# Side-chain replacements in a minibinder against a bacterial STAS/SEC14 domain-containing protein

The target is a bacterial STAS/SEC14 domain-containing protein.

Target sequence: MNTLKIKSHIYTSESDDNLYFVIAIFVDEEAIADFDSYATCLAQLKQSVTSAGTYFILTCSCGVFECAGIYQGIRVVHHAKTIEWIIHQPQPHRVFIFDADDYKEAVNYGIDQIK

Starting binder sequence: NRLREELLRALPELSPHTRRIVRRLIRHGSEEAYELARRIVNAYREVEGPELDDRIFEIAMEYRDSPSLRRVFRIR

This is the structural model for those sequences.
Amino acid sequence: MNTLKIKSHIYTSESDDNLYFVIAIFVDEEAIADFDSYATCLAQLKQSVTSAGTYFILTCSCGVFECAGIYQGIRVVHHAKTIEWIIHQPQPHRVFIFDADDYKEAVNYGIDQIK
Amino acid sequence: NRLREELLRALPELSPHTRRIVRRLIRHGSEEAYELARRIVNAYREVEGPELDDRIFEIAMEYRDSPSLRRVFRIR
């Protein structure tokens, strides 16, 4: 099973001269999307805990869903004890499988970082 | 400036990620930027493994409302 971690992260953008406080998504200790192009939507992550669906967990870094042409979202599938992610954007296509309890804990931790 | 030169000498020992953060702060050049950069370098030397990223974030958050540094920091 894959390990999900959602946490605050500081990063420098190559496109401008700023330091960014971001919420980063790591799967198996690797960022799933570059921070210059994509941002994390915690509201979509929160909804994905309670029901299966397609969620815009990664959005344009400007904070608008459609800004970077992101229109597929991440497909989130609920099984008895696991939650599955099917990612078509960004490339490459990836499938991750998380323990359902660990998923809930990771998402809740990420949401608490903002407060 | 002794602190600036100390920071420049520390750059090669840093990971690419941490080096970019410290270099950006050196370029900003305020006294607070140098203080923050020094604390990040010290954290790099004291903390090993995955906890380093969390520690750097904690340190940087102490400065998020700094009048001199607030133009450098963005929330995304």

Every structure and binding effect described here is predicted by computation rather than measured.

## 1. Positions 53 and 76

The first step changes the binder from D to K at position 53 and R to K at position 76. D53, in helix 4, forms a salt bridge with target K7 and a hydrogen bond with H9. R76, the last residue, contacts target Y20, F21, V22, F35 and D36.

In the prediction, the change seems to hurt greatly, and the starting design remains the running best. The variant cannot be placed reliably on the target. A lysine facing K7 may turn attraction into repulsion, although either replacement could be responsible.

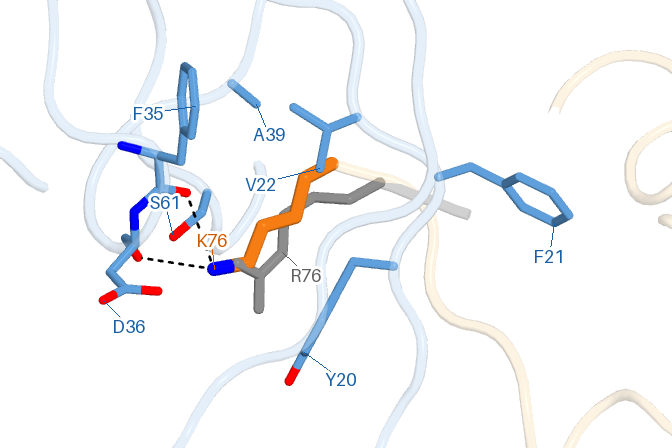
R to K at position 76 near target Y20, F21, V22, F35 and D36, with the old side chain gray, the new one orange and target residues blue. In every panel, a dashed line is a polar contact in that particular model; a bond that most other predictions lack is treated as absent in the text.

## 2. Positions 53 and 71

The binder goes from D to F at position 53 and R to E at position 71. D53 pairs with target K7 and H9, while loop residue R71 only grazes N18.

Predicted binding is far down against the running best. Again no dependable arrangement emerges. Phenylalanine cannot supply aspartate's polar bonds, but its effect is inseparable from the charge reversal at 71.

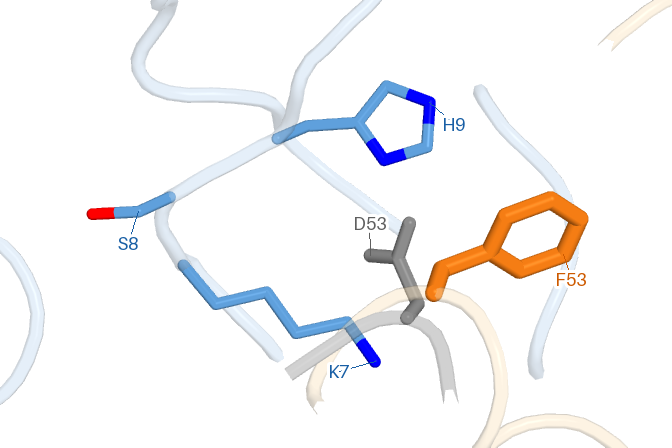
D to F at position 53 beside target K7, S8 and H9.

## 3. Position 53

The only replacement is D to N at position 53, the binder's link to target K7 and H9.

Should the binder carry it, affinity is expected to fall, and the binding geometry becomes uncertain. Asparagine keeps roughly the shape of aspartate without its charge, which suggests that the salt bridge matters.

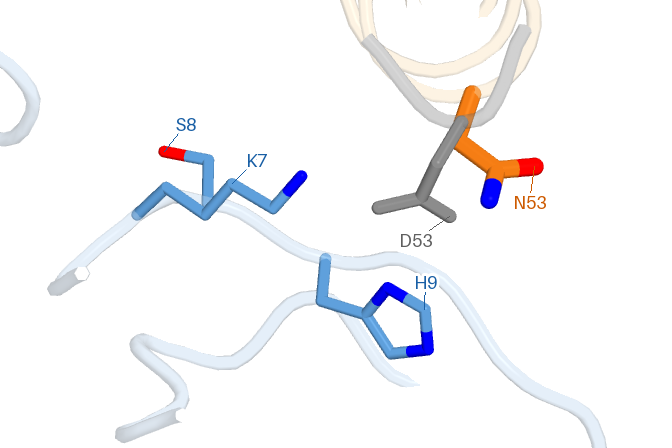
D to N at position 53 beside target K7, S8 and H9.

## 4. Positions 60 and 76

The binder changes from A to N at position 60 and R to G at position 76. A60, in helix 4, rests against target F21, and the R76 side chain reaches Y20, V22, F35 and D36.

The complex is predicted to form much less readily, and its structure is left in doubt. Asparagine may be too large and polar beside F21, and glycine removes the terminal side chain altogether. Neither effect is isolated.

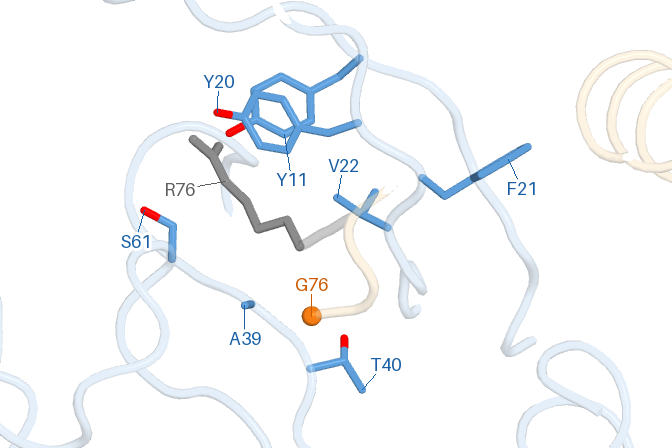
R to G at position 76 near target Y11, Y20, F21 and V22.

## 5. Positions 57 and 72

The binder's replacements are F to T at position 57 and V to M at position 72. F57, in helix 4, lies against target S8, H9 and F21. Loop residue V72 contacts target L19 and shares a backbone hydrogen bond with it.

The variant is computed to be strongly affinity-enhancing and becomes the running best. T57 still meets S8 and H9, and M72 keeps both interactions with L19. Binder R24 trades its bonds to D17 for backbone bonds to S13, D16 and N18. Threonine may let the helix settle closer, or methionine may fit L19 better, but the credit cannot be divided.

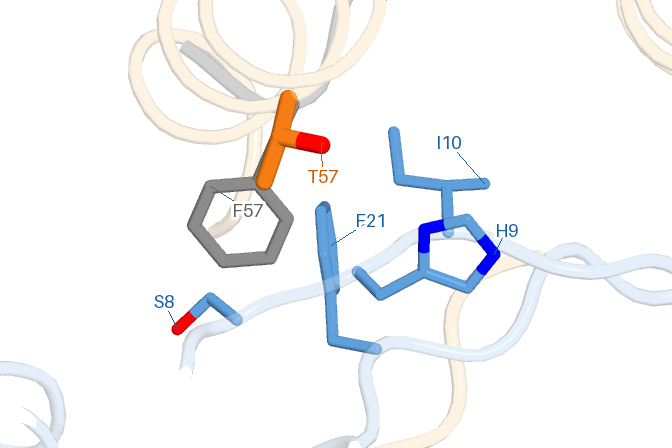
F to T at position 57 beside target S8, H9, I10 and F21.

## 6. Position 76

The replacement is R to Y at position 76. In the running best, binder R76 lies along target Y20 and V22 and hydrogen-bonds to Y11 and the backbones of F21 and F35.

The change seems to do little to predicted binding and is not kept. Y76 retains the Y20 contact and the backbone bond to F21, while binder P50 now meets E29. Arginine's side-chain bonds therefore appear dispensable, at least when a ring takes their place.

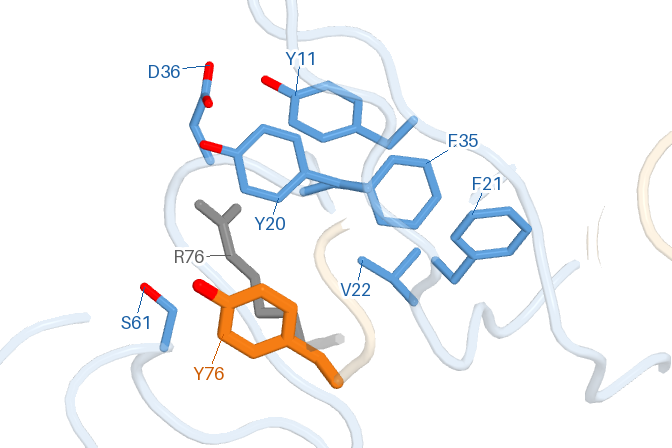
R to Y at position 76 near target Y11, Y20, F21, V22 and F35.

## 7. Position 73

The binder goes from F to H at position 73, in its short strand, where the ring sits against target L19 and F21.

Modelled binding is down against the running best. H73 touches the same residues, but binder I75 loses F21 and D54 loses a salt bridge to K5. A smaller, more polar ring probably covers this hydrophobic patch less well.

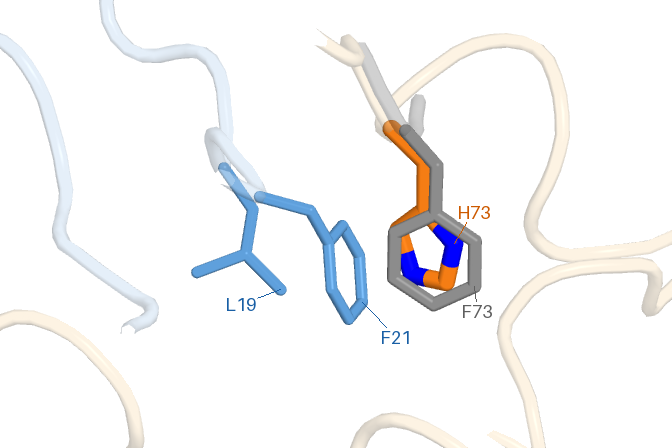
F to H at position 73 beside target L19 and F21.

## 8. Position 75

The replacement is I to Y at position 75, a strand residue of the binder that contacts target F21.

With tyrosine here, affinity is expected to rise, and the variant becomes the running best. Y75 also contacts F21, while binder A60 loses touch with I10. Ring-to-ring packing may help, though the contacts alone do not explain the gain.

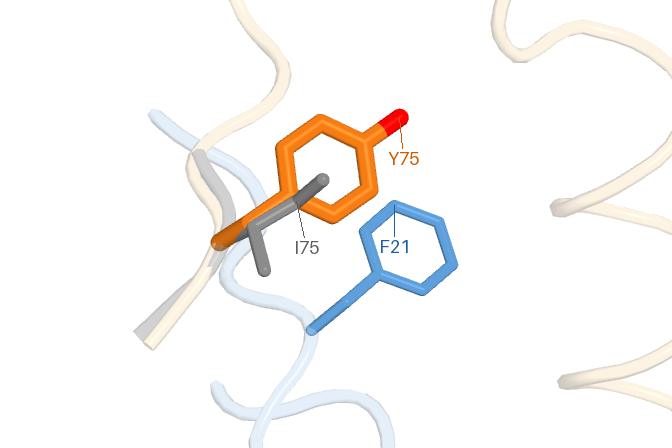
I to Y at position 75 beside target F21.

## 9. Positions 54, 63, 71 and 75

The binder changes from D to T at position 54, Y to K at position 63, R to K at position 71 and Y to I at position 75. D54 forms salt bridges with target K5 and K7, and Y63 has no lasting target contact. R71 brushes N18, and Y75 lies against F21.

The complex is predicted to form more readily, so all these replacements enter the running best. T54 only skims K7 and Y109, and the other sites keep their former roles. Binder R24 regains its salt bridge and backbone bond to D17, and H17 regains Y11. The source of the gain is unclear, but neither D54 nor Y75 appears essential.

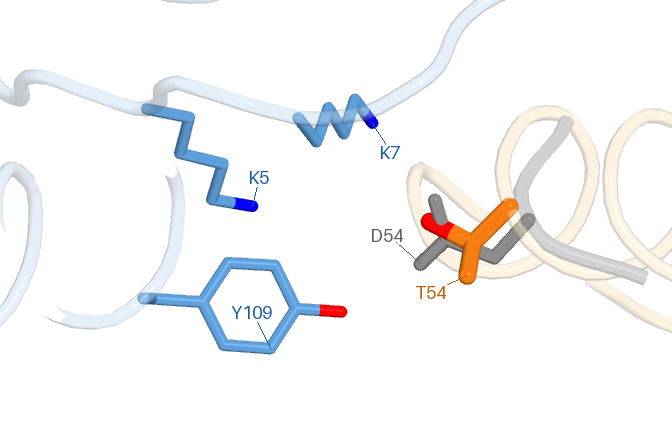
D to T at position 54 near target K5, K7 and Y109.

## 10. Position 53

The replacement is D to Y at position 53, where the binder still bonds to target K7 and H9.

The modelled variant is affinity-reducing and is set aside. Y53 makes only glancing contact with H9, and binder H17 loses that residue. As with asparagine, the missing negative charge is a likely cause.

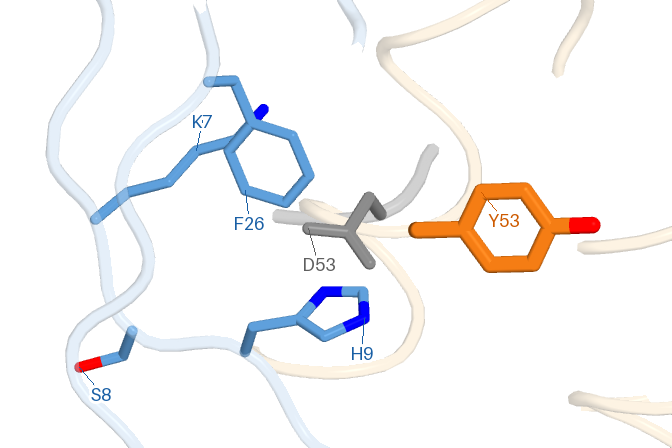
D to Y at position 53 near target K7, S8, H9 and F26.

## 11. Position 57

The binder goes from T to N at position 57. In the running best, T57 nestles among target S8, H9, I10 and F21 and hydrogen-bonds to the I10 backbone.

The change seems to hurt predicted binding. N57 bonds to S8 but gives up the other partners, and binder H17 loses H9 and Y11. Threonine's compact pairing of hydroxyl and methyl probably suits this partly polar, partly hydrophobic site better than an amide.

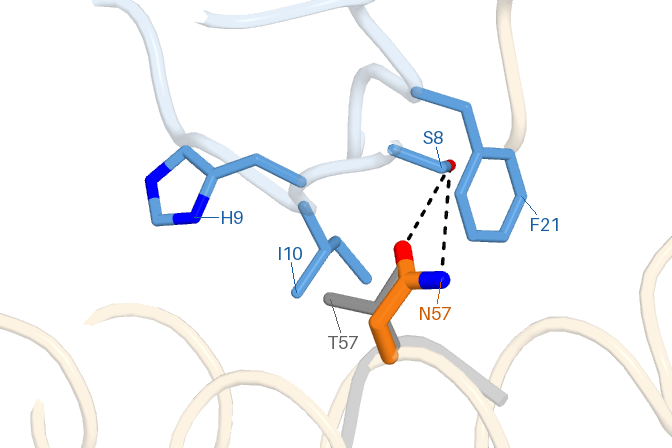
T to N at position 57 beside target S8, H9, I10 and F21.

## 12. Positions 24 and 53

The binder changes from R to K at position 24 and D to E at position 53. R24, in helix 2, touches target L19 and holds D17 through a salt bridge and a backbone bond. D53 engages K7 and H9.

Computed binding is far down against the running best, although both charges are preserved. K24 loses the salt bridge and bonds instead to the S13 and D16 backbones. E53 keeps its partners, but binder T57 loses H9. Side-chain shape may matter at either site.

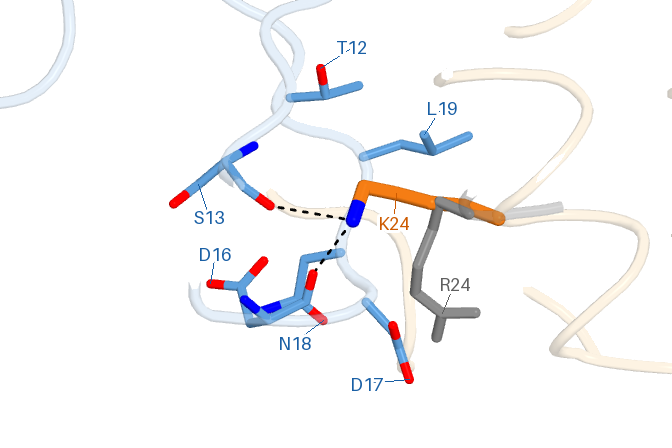
R to K at position 24 near target T12, S13, D16, D17 and L19.

## 13. Positions 24, 50, 71 and 76

The binder's replacements are R to E at position 24, P to N at position 50, K to M at position 71 and R to D at position 76. R24 and R76 form salt bridges with target D17 and D36, respectively. P50 touches E29, and K71 grazes N18.

Should the binder carry these, affinity is expected to fall sharply. It docks differently, with E24 at target Y11 and T12, N50 at Y109, M71 among I10, L19, Y20 and F21, and D76 at C41. Acids facing the target's aspartates may disfavor the original arrangement, though no replacement is isolated.

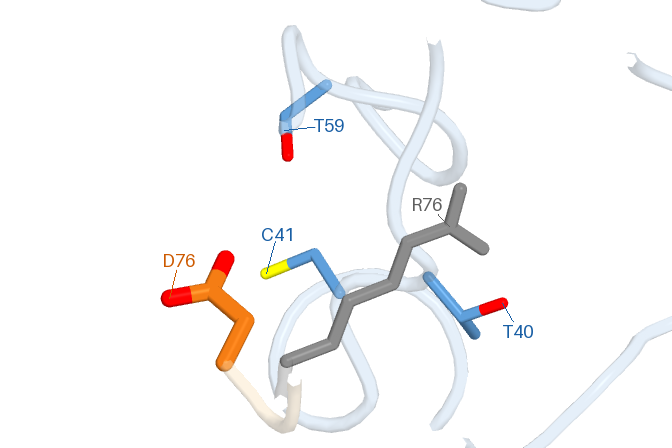
R to D at position 76 near target T40, C41 and T59, with the old binder laid onto the new pose.

## 14. Position 73

The replacement is F to M at position 73, the binder's ring against target L19 and F21.

The complex is predicted to form far less readily, with no trustworthy placement of the binder. Since histidine also falls short, the site seems to need a side chain that is both hydrophobic and aromatic.

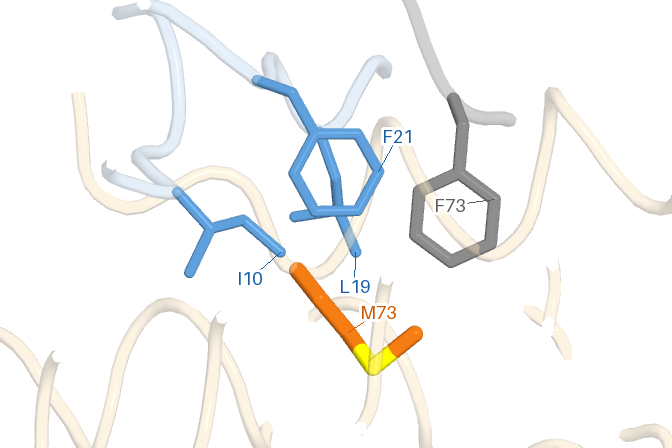
F to M at position 73 near target I10, L19 and F21, with the variant laid onto the earlier design's pose.

## 15. Positions 24 and 72

The binder goes from R to Q at position 24 and M to Y at position 72. R24 pairs with target D17, and both residues touch L19.

This variant is predicted to reduce affinity. Q24 bonds to the D16 and D17 backbones but cannot form a salt bridge. Y72 keeps the backbone bond to L19 without packing against it. Either loss could contribute.

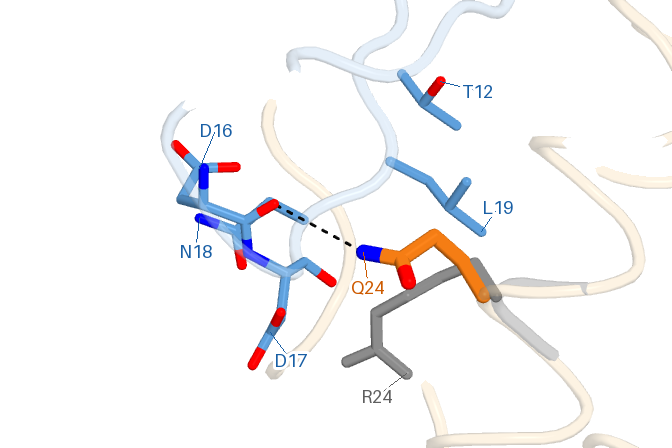
R to Q at position 24 near target D16, D17 and L19.

## 16. Position 72

The replacement is M to F at position 72, where the binder meets target L19 through both side chain and backbone.

The change seems to hurt in the model. F72 keeps these interactions and adds N18, but binder R24 shifts from its D17 bonds toward T12, S13 and D16. A rigid ring may fit less well than methionine. The R24 shift is not a sufficient explanation, since a similar one accompanies the gain in step 5.

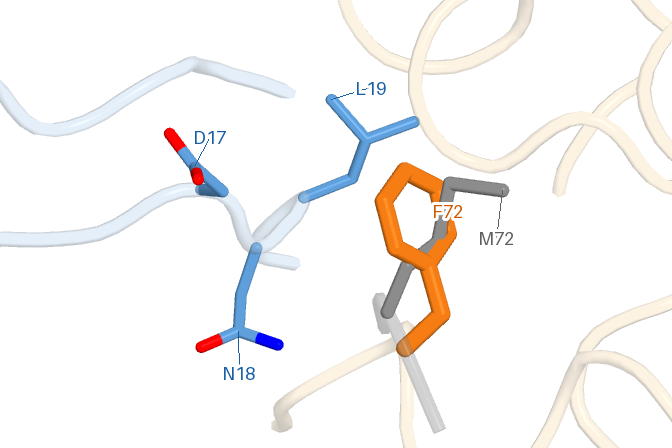
M to F at position 72 near target D17, N18 and L19.

## 17. Positions 53, 61, 64 and 76

The binder changes from D to E at position 53, M to S at position 61, R to Y at position 64 and R to M at position 76. D53 bonds to target K7 and H9, M61 and R64 contact F21, and R76 has polar bonds to Y11, F35 and D36.

Predicted binding is far down against the running best. E53 keeps H9 but loses K7, S61 still touches F21, and Y64 makes no stable contact. M76 retains Y20, V22 and the F21 backbone bond only. Thinner cover over F21 and the lost salt bridges may add up.

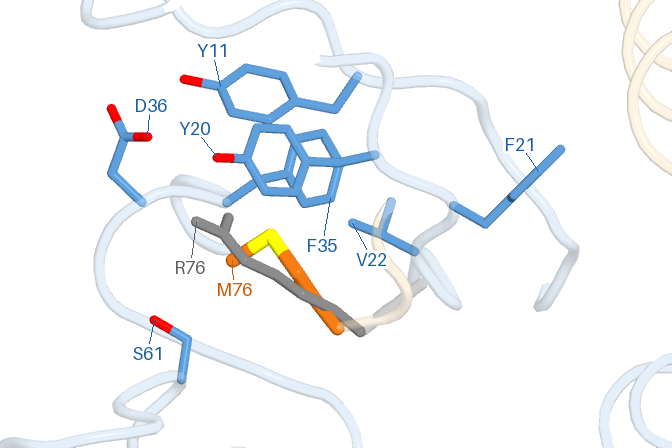
R to M at position 76 near target Y11, Y20, F21, V22, F35 and D36.

## The best design and what the target favors

The best design is that of step 9, which has a confidently modelled interface and is predicted to bind far better than the start. It carries T54, T57, K63, K71 and M72.

Final binder sequence: NRLREELLRALPELSPHTRRIVRRLIRHGSEEAYELARRIVNAYREVEGPELDTRITEIAMEKRDSPSLRKMFRIR

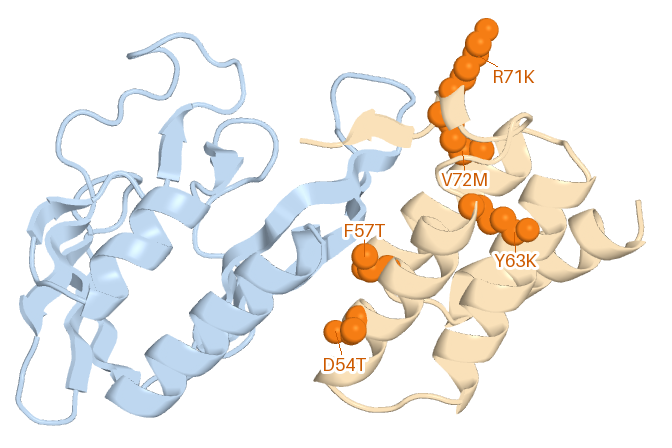
The final complex, with the target pale blue, the binder pale orange and side chains that differ from the start as orange spheres.

The predictions favor a binder that pairs its backbone with the target strand at L19 and F21, through positions 72, 74 and 76, and covers those hydrophobic side chains. Phenylalanine is preferred at binder position 73 and methionine over an aromatic ring at 72, while 75 accepts isoleucine or tyrosine. Binder I21, L25, A60, M61 and R64 complete the cover, though none is tested alone.

Around this patch, the predictions favor aspartate at binder position 53 facing target K7 and H9, and threonine at 57 beside I10. Arginine at 24, facing target D17, is also favored, although it is only replaced in combinations. Position 76 tolerates tyrosine as well as arginine, and 54 needs no negative charge. The replacements to avoid are neutral residues at 53, asparagine at 57, histidine or methionine at 73, phenylalanine at 72 and, less certainly, glutamate at 53 or any charge facing a like charge on the target.